# Shaping a minibinder against a Chitiniphilus superoxide dismutase family protein

The surface our binder covers is the face of a beta sheet, together with the loop leading into it. It is a patch of mostly small and nonpolar side chains, bordered by charged ones, on a superoxide dismutase family protein from Chitiniphilus. None of the binders here has been made or tested, so every structure and outcome is a prediction.

Here is the target: MKHLSLLLAAAFSLPALAATAPPITQLSPASGSQVRGGVTLIDTADGLRVAGEITGLSPGAHGFHVHVRGNCSAPDASSAGDHYNPDAHPHGDPDPSRHHAGDLGNIEADAQGRATVAVVVPGLTAADLKGRALVVHDKPDDLRTQPSGASGDRIACGVIH

And here is the starting binder, 63 residues long: QPPFEFSDEQLRAMQRAYLEAAEYLRRLRRRRGGRRRRRRRRRDEEEFDRRLASLMREAFRQQ

A model of the two together, with the target as the first chain:
Amino acid sequence: MKHLSLLLAAAFSLPALAATAPPITQLSPASGSQVRGGVTLIDTADGLRVAGEITGLSPGAHGFHVHVRGNCSAPDASSAGDHYNPDAHPHGDPDPSRHHAGDLGNIEADAQGRATVAVVVPGLTAADLKGRALVVHDKPDDLRTQPSGASGDRIACGVIH
Amino acid sequence: QPPFEFSDEQLRAMQRAYLEAAEYLRRLRRRRGGRRRRRRRRRDEEEFDRRLASLMREAFRQQ
């Protein structure tokens, strides 16, 4: 009882995060954009943390989604397939437990076209997303229109390793 | 796959950025451990995100 609880709390804490750098997911331009960036996917007690920097954006909100196929080879990133939705939830459901697993919401670009990525997705792990793609969209995710929140063209794509 | 790739030097700089930000967060949590952990943890994680973004931005400039 007590020995197991103490070991888990102490061993699981901060040292695991510091010991190994996760791979960088590189986001490359799509649909003729100049959008690019890098993010890490980090397992935490609250879910999957996605953190990093994306540049070359028009100022404002941009949809940020996980897509099923880790294939960014098509110029418009159509090769990445549909949104990742393993539980078949509606896009943008107001109940957080009912969102697509691949709905990462919006990233916000400043006047210089830079966005700090900082989102935590409950119920996911980095392993769940291996082999999928991260995609940035041209327009904001309106968080209700099916299937993609009316986010427009795919302007950056990166394979999650 | 898209022909754009970060150079090996840029990728290593980004990984160093992760490790540096993670180490900073680790030091903050040791100093603040126990007291109001949920609020401090969120604030610490926001600081980690900001530091990581800043360091990645620097790595992109070396392109």

The binder has an opening loop and two helices. Its loop runs alongside target Gln26, its first helix covers target Ala21 and Ile24, and its second helix crosses the sheet from target Arg49 to Gly37. Each variant carries one or more swaps in the binder, and we compare it with the parent sequence, the best design up to that point.

## Asp44Asn

We begin by removing a negative charge from the second helix, where Asp44 has no lasting contact with the target. The swap is predicted to be harmful, and the binder no longer settles into a reliable position. The contacts offer no explanation, so we keep the starting sequence.

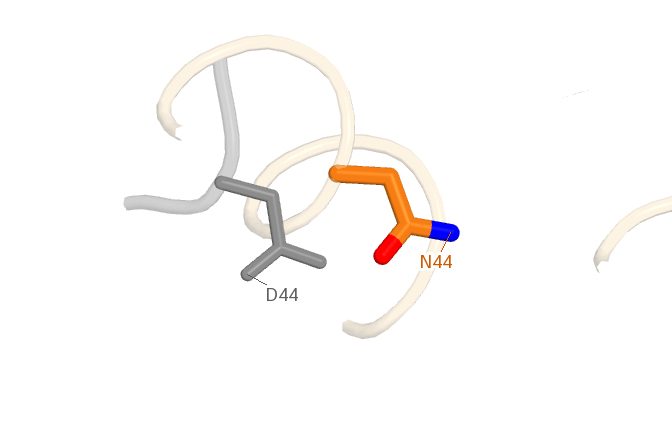
Asp44Asn, with the old side chain in gray and the new one in orange; target residues, blue in the close-ups, are too distant to appear here. Here and below, any dashes link polar atoms that lie close in one sampled model; only those that persist from model to model count as bonds in the text.

## Ala53Leu

Binder Ala53, also in the second helix, rests against target Glu53 and Thr116. Putting leucine there is predicted to be harmful, and the variant is dropped. With no trustworthy placement to inspect, we can only suspect that the space suits a methyl group and that leucine pushes the helix off the sheet.

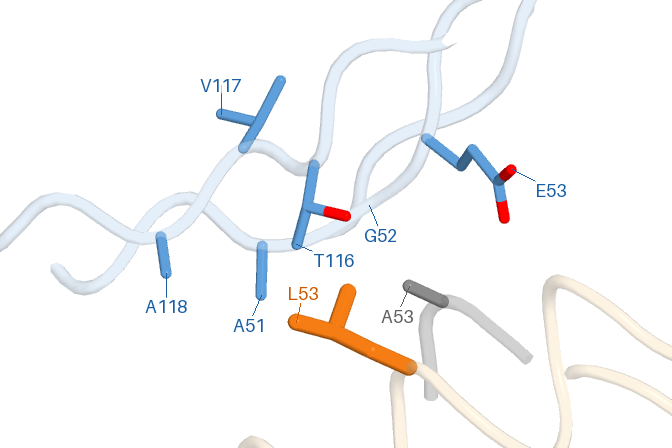
Ala53Leu beside target Ala51, Glu53, Thr116 and Ala118.

## Phe60Met

Near the end of that helix, Phe60 lies on target Gly37, Glu53 and Thr55. Methionine in its place is predicted to be very helpful, and this becomes the parent sequence.

Met60 keeps target Gly37 and Glu53 but lets go of Thr55. Elsewhere, binder Gln15 gains a hydrogen bond to the backbone of target Pro22, while binder Phe48 leaves target Ile42. A flexible chain may fit this shallow spot better than a rigid ring does.

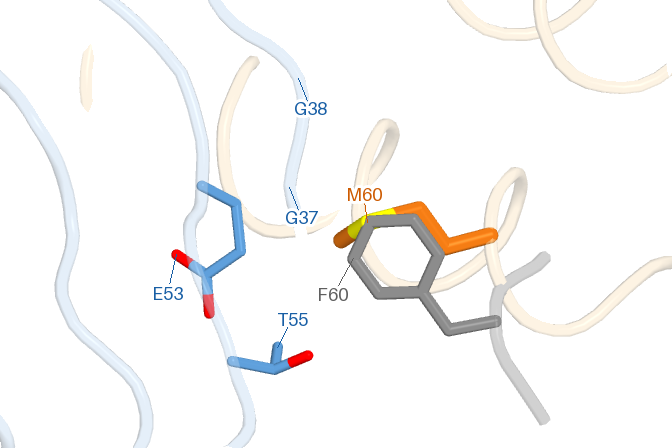
Phe60Met over target Gly37, Gly38, Glu53 and Thr55.

## Glu45Gln + Met60Leu

Binder Glu45 forms a salt bridge with target Arg49, although it also sits near the like charge of target Asp46. Met60 covers target Gly37 and Glu53. Changing both is predicted to be very harmful, so the parent sequence stands.

Gln45 only grazes target Thr44 and Arg49, Leu60 loses target Gly37, and the hydrogen bond from binder Gln15 disappears. The missing salt bridge or leucine's shorter, branched shape could each be responsible.

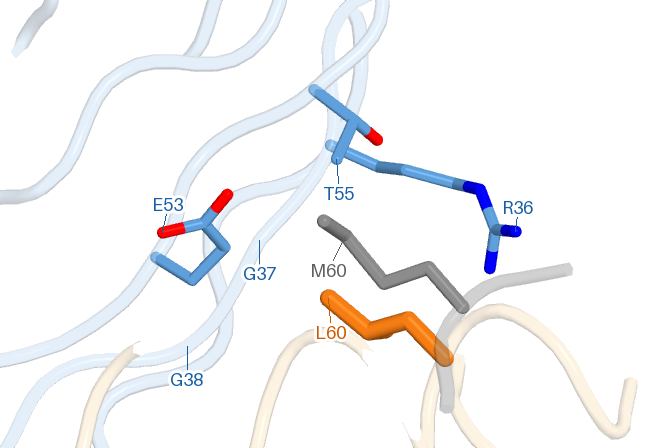
Met60Leu, with target Gly37, Glu53 and Thr55 among its surroundings.

## Glu5Arg + Glu23Ala + Met60Phe

Glu5, in the binder's loop, just brushes target Gln26. Glu23, in the first helix, holds no steady contact, and Met60 sits on target Gly37 and Glu53. The combination is predicted to be strongly harmful and is set aside.

Arg5 and Ala23 engage the target no more than their predecessors did. Phe60 regains target Thr55, and binder Gln15 loses its hydrogen bond. Since this undoes our earlier gain, the ring is the natural suspect, though the other swaps may contribute.

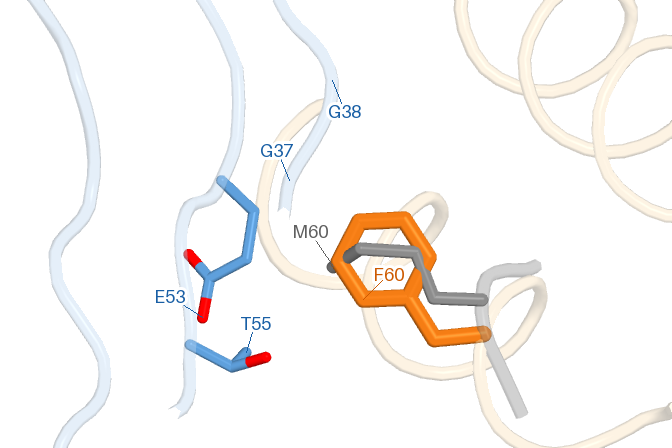
Met60Phe against target Gly37, Gly38, Glu53 and Thr55.

## Arg36Glu + Glu45Tyr + Met56Phe

All three swaps fall in the second helix. Binder Arg36 stays clear of the target, Glu45 pairs with target Arg49, and Met56 lies over target Gly38 and Gly52. Together they are predicted to be helpful, and all three enter the parent sequence.

Binder Glu36 also stays clear. Tyr45 leans on target Arg49, giving up the salt bridge but also the likely repulsion from target Asp46. Phe56 covers the same glycines and reaches target Ile24 and Val39. Glycines leave the backbone exposed, which plausibly makes a good seat for a flat ring, but we cannot credit any one swap.

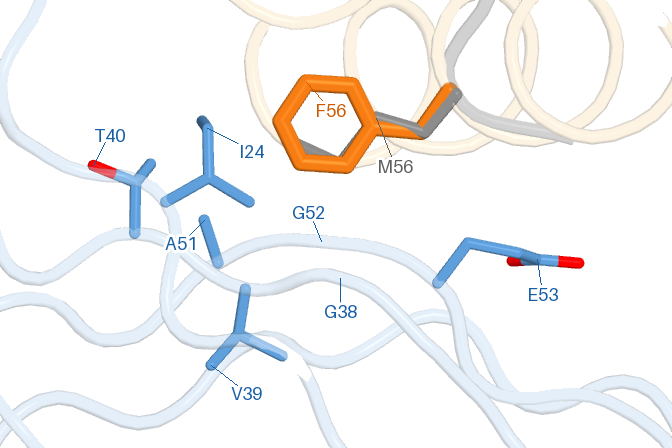
Met56Phe above target Ile24, Gly38, Val39 and Gly52.

## Phe6His + Leu11Phe + Leu52Ile

Binder Phe6 makes a backbone hydrogen bond to target Gln26 and nestles among Gln26, Arg36 and Gly37. Leu11, in the first helix, touches target Ile24 and Gln26, while Leu52, in the second, touches target Ala51.

The prediction for this trio is very harmful, and we discard it. No dependable binding arrangement emerges. Reshaping three nonpolar contacts at once may be too much, but the blame cannot be divided.

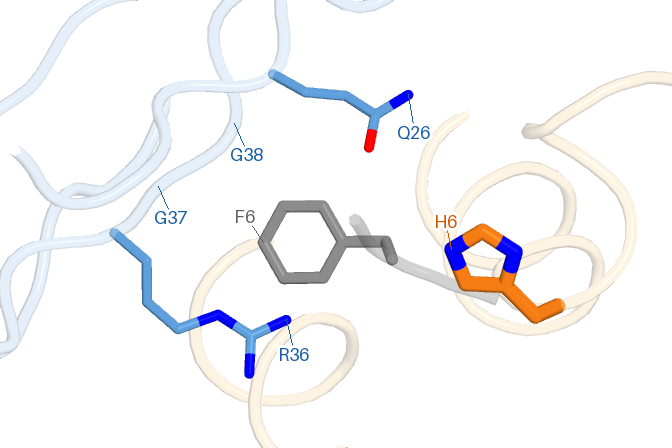
Phe6His, laid onto the earlier design's pose, near target Gln26, Arg36 and Gly37.

## Leu11Gly

What if Leu11 alone gives up the side chain that meets target Ile24 and Gln26? That is predicted to be very harmful, so leucine stays.

Gly11 makes no lasting contact, and binder Phe6 slips off target Arg36 and Gly37. Leucine probably both fills space and supports the neighboring loop. Glycine also tends to destabilize helices.

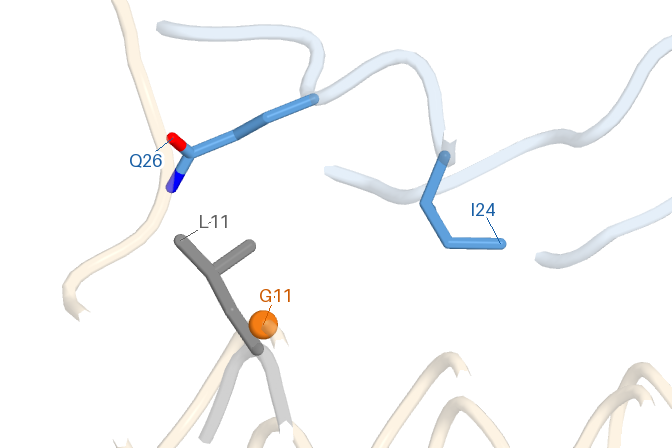
Leu11Gly opposite target Ile24 and Gln26.

## Phe4Leu + Phe6Tyr + Leu11Tyr

Binder Phe4 hydrogen-bonds through its backbone to target Ser28 and touches Pro29 and Arg36. Phe6 sits on target Gln26, Arg36 and Gly37, and Leu11 on Ile24 and Gln26. This variant is predicted to be harmless, about level with the parent sequence, which we retain.

Leu4 comes away from the target. Both tyrosines preserve the old packing and add hydrogen bonds to the target's backbone, Tyr6 at Gly37 and Tyr11 at Ile24. Gains and losses may be cancelling out.

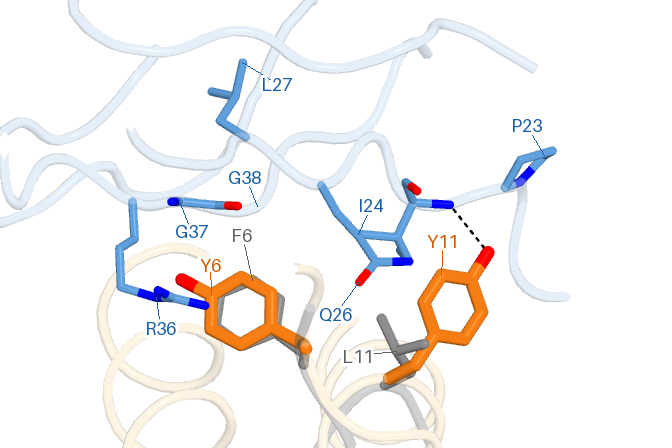
Phe6Tyr and Leu11Tyr near target Ile24, Gln26, Arg36 and Gly37.

## Leu11Ala + Gln15Arg

These positions lie a turn apart in the first helix, Leu11 on target Ile24 and Gln26, and Gln15 on target Ala21. The pair is predicted to be severely harmful and goes no further.

Ala11 fails to reach the target, and Arg15 merely skims Ala21 and Ile24. Alanine is comfortable in helices, so the result fits a need for bulk at position 11, although the arginine may carry its own cost.

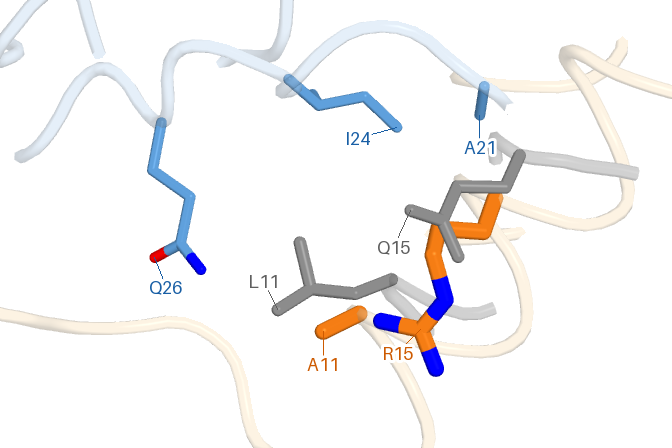
Gln15Arg and Leu11Ala facing target Ala21, Ile24 and Gln26.

## Glu5Arg + Phe6Tyr

Back in the binder's loop, Glu5 lightly touches target Gln26 and Arg36, while Phe6 lies against those residues and Gly37. These swaps are predicted to be helpful, and both join the parent sequence.

Arg5 only brushes target Gln26. Tyr6 keeps the ring's packing and the backbone bond to Gln26, and adds a hydrogen bond to the backbone of target Gly37. That bond is an appealing explanation, but neither swap is tried alone.

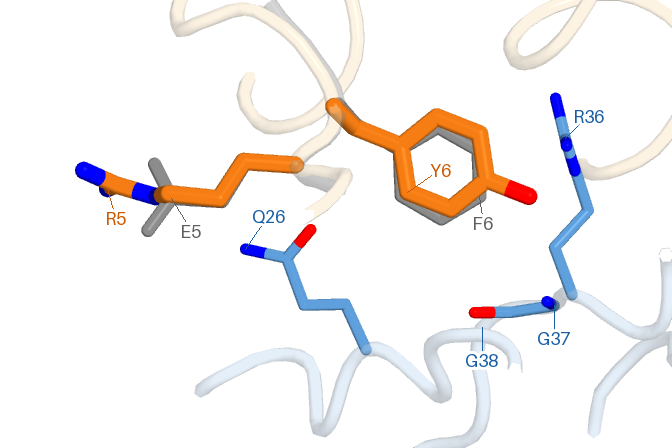
Phe6Tyr and Glu5Arg alongside target Gln26, Arg36 and Gly37.

## Leu19Phe + Ala22Ser + Met60Ser

In the first helix, Leu19 meets target Thr20 and Ala21, and Ala22 meets target Leu17. Met60 still covers target Gly37 and Glu53. The variant is predicted to be very harmful, and none of it carries forward.

Phe19 and Ser22 keep their positions' partners, whereas Ser60 loses touch with the target. Serine is probably too short and polar to replace methionine, though the other swaps cannot be cleared.

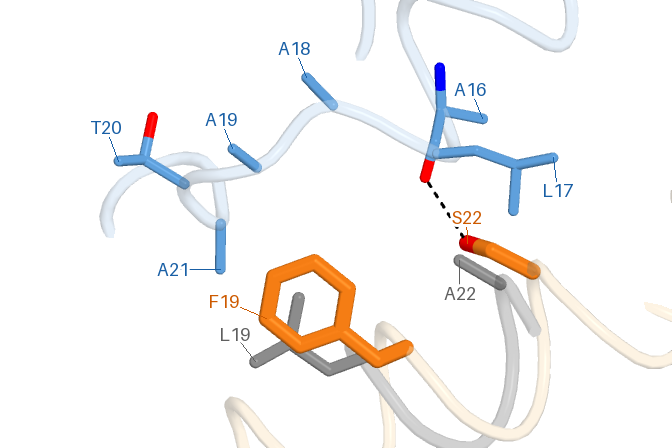
Leu19Phe and Ala22Ser by target Leu17, Thr20 and Ala21.

## Met14Ile + Glu36Leu + Asp49Ile

Binder Met14, in the first helix, rests on target Ile24, and Glu36 has no steady partner. Binder Asp49, in the second helix, forms a salt bridge with target Arg49 and touches Ala118.

The predicted effect is strongly harmful, leaving the parent sequence unchanged. The binder finds no convincing placement. Isoleucine cannot make that salt bridge, which is one possible cause.

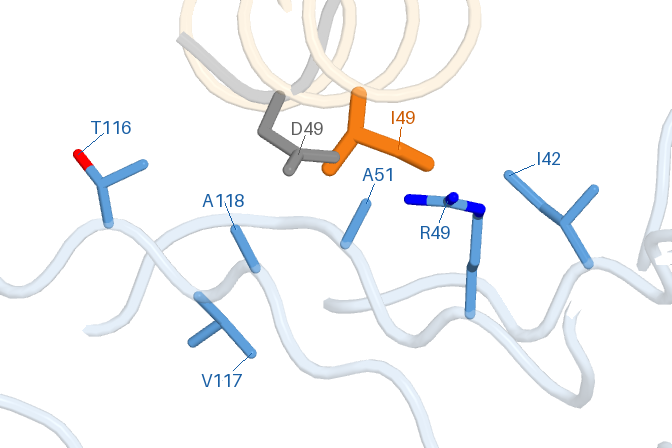
Asp49Ile near target Arg49, Ala51 and Ala118.

## Tyr6Phe + Leu28Ala + Asp49Ile

Binder Tyr6 has its hydrogen bond to target Gly37, Leu28 in the first helix is off the interface, and Asp49 pairs with target Arg49. Replacing them is predicted to be very harmful, and we keep all three as they were.

Phe6 loses that bond and its contact with target Arg36. Ile49 settles on target Ala51 and Ala118 without a salt bridge, and binder Arg41 loses its own bridge to target Asp46. The nonpolar packing apparently does not make up for these losses.

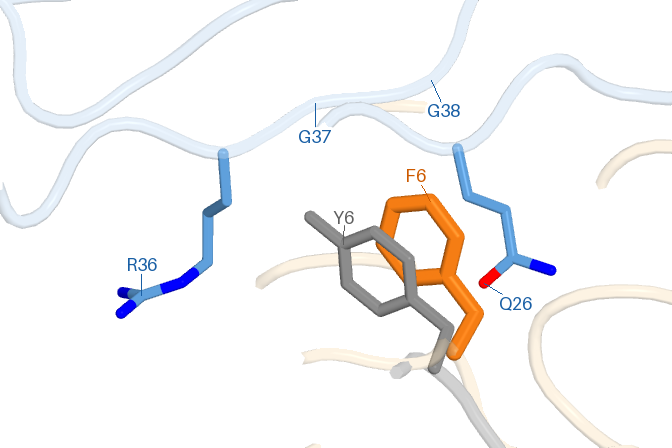
Tyr6Phe next to target Gln26, Arg36 and Gly37.

## Gln15Glu

Binder Gln15 now lies against target Ala21 and Ile24. Glutamate, nearly the same shape but charged, is predicted to be harmful, so glutamine remains.

Glu15 touches the same residues, but binder Leu11 leaves target Ile24 and Tyr6 leaves target Arg36. A charge may be unwelcome against this nonpolar patch, an idea that also fits the earlier Arg15 variant.

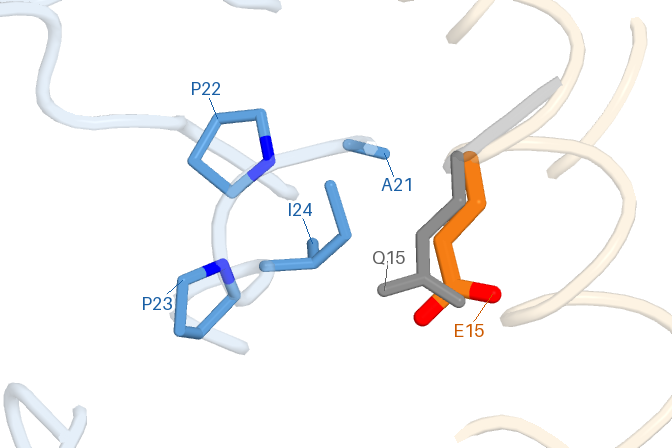
Gln15Glu over target Ala21, Pro22, Pro23 and Ile24.

## Met14Ile + Leu55Ala

Met14 contacts target Ile24, while Leu55, in the second helix, has no lasting target contact. This pair is predicted to be very harmful and is not adopted.

Ile14 still reaches target Ile24, and Ala55 stays off the target. Yet the binder's loop shifts, with Phe4 leaving target Pro29 and Tyr6 moving its hydrogen bond from target Gly37 to Gly38. The swaps may disturb how the binder's own helices pack together.

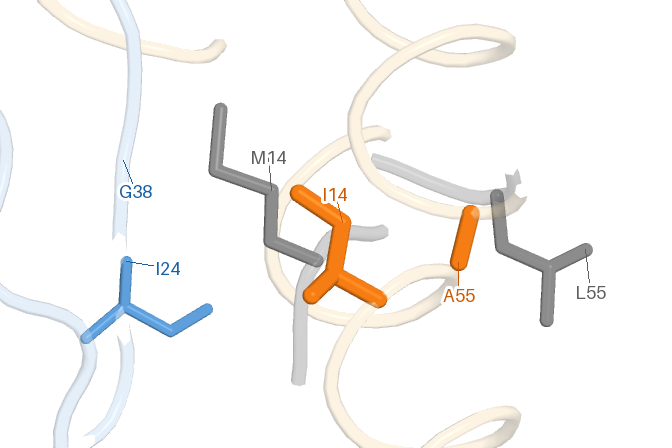
Met14Ile and Leu55Ala with target Ile24 and Gly38.

## Glu46Asp + Asp49Ile

Binder Glu46, in the second helix, makes no steady contact, while nearby Asp49 holds the salt bridge to target Arg49. Swapping both is predicted to be strongly harmful, so the parent sequence holds.

Binder Asp46 takes over the bridge, and Ile49 lies on target Arg49, Ala51 and Ala118, but binder Leu52 loses target Ala51. Simply having a bridge seems insufficient. Its position may matter, or isoleucine may crowd its neighbor.

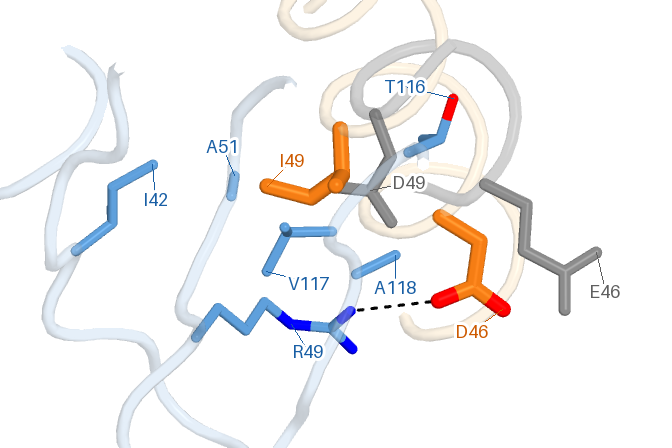
Asp49Ile and Glu46Asp around target Arg49, Ala51 and Ala118.

## The resulting design

The best design carries Glu5Arg + Phe6Tyr + Arg36Glu + Glu45Tyr + Met56Phe + Phe60Met. It is predicted to bind far better than the starting design, with a confidently modelled interface.

Its sequence is: QPPFRYSDEQLRAMQRAYLEAAEYLRRLRRRRGGRERRRRRRRDYEEFDRRLASLFREAMRQQ

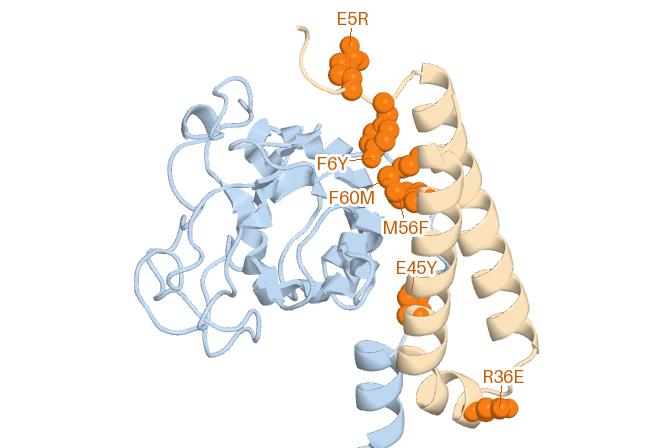
The whole final complex, with the target in pale blue, the binder in pale orange and the side chains that differ from the start as orange spheres.

## What this target wants

In the binder's loop, the predictions favor aromatic rings: Phe4 beside target Pro29 and Arg36, and Tyr6 bonded to target Gln26 and Gly37. Around target Ile24, they favor a substantial side chain such as leucine at binder position 11, methionine at 14 and neutral glutamine at 15. Binder Tyr18 and Leu19 extend the cover over the target's loop.

Along the second helix, they favor small Ala53, flat Phe56 over the target's glycines, and flexible Met60. Binder Tyr45 and Asp49 meet target Arg49, flanked by salt bridges from binder Arg41 to target Asp46 and from binder Arg57 to target Glu53.

Single swaps argue against glycine at binder position 11, glutamate at 15, leucine at 53 and phenylalanine at 60, and even against asparagine at 44, which lies off the interface. Isoleucine at 14 or 49 appears only in combinations predicted to be harmful, so it is best avoided too, though that evidence is less direct.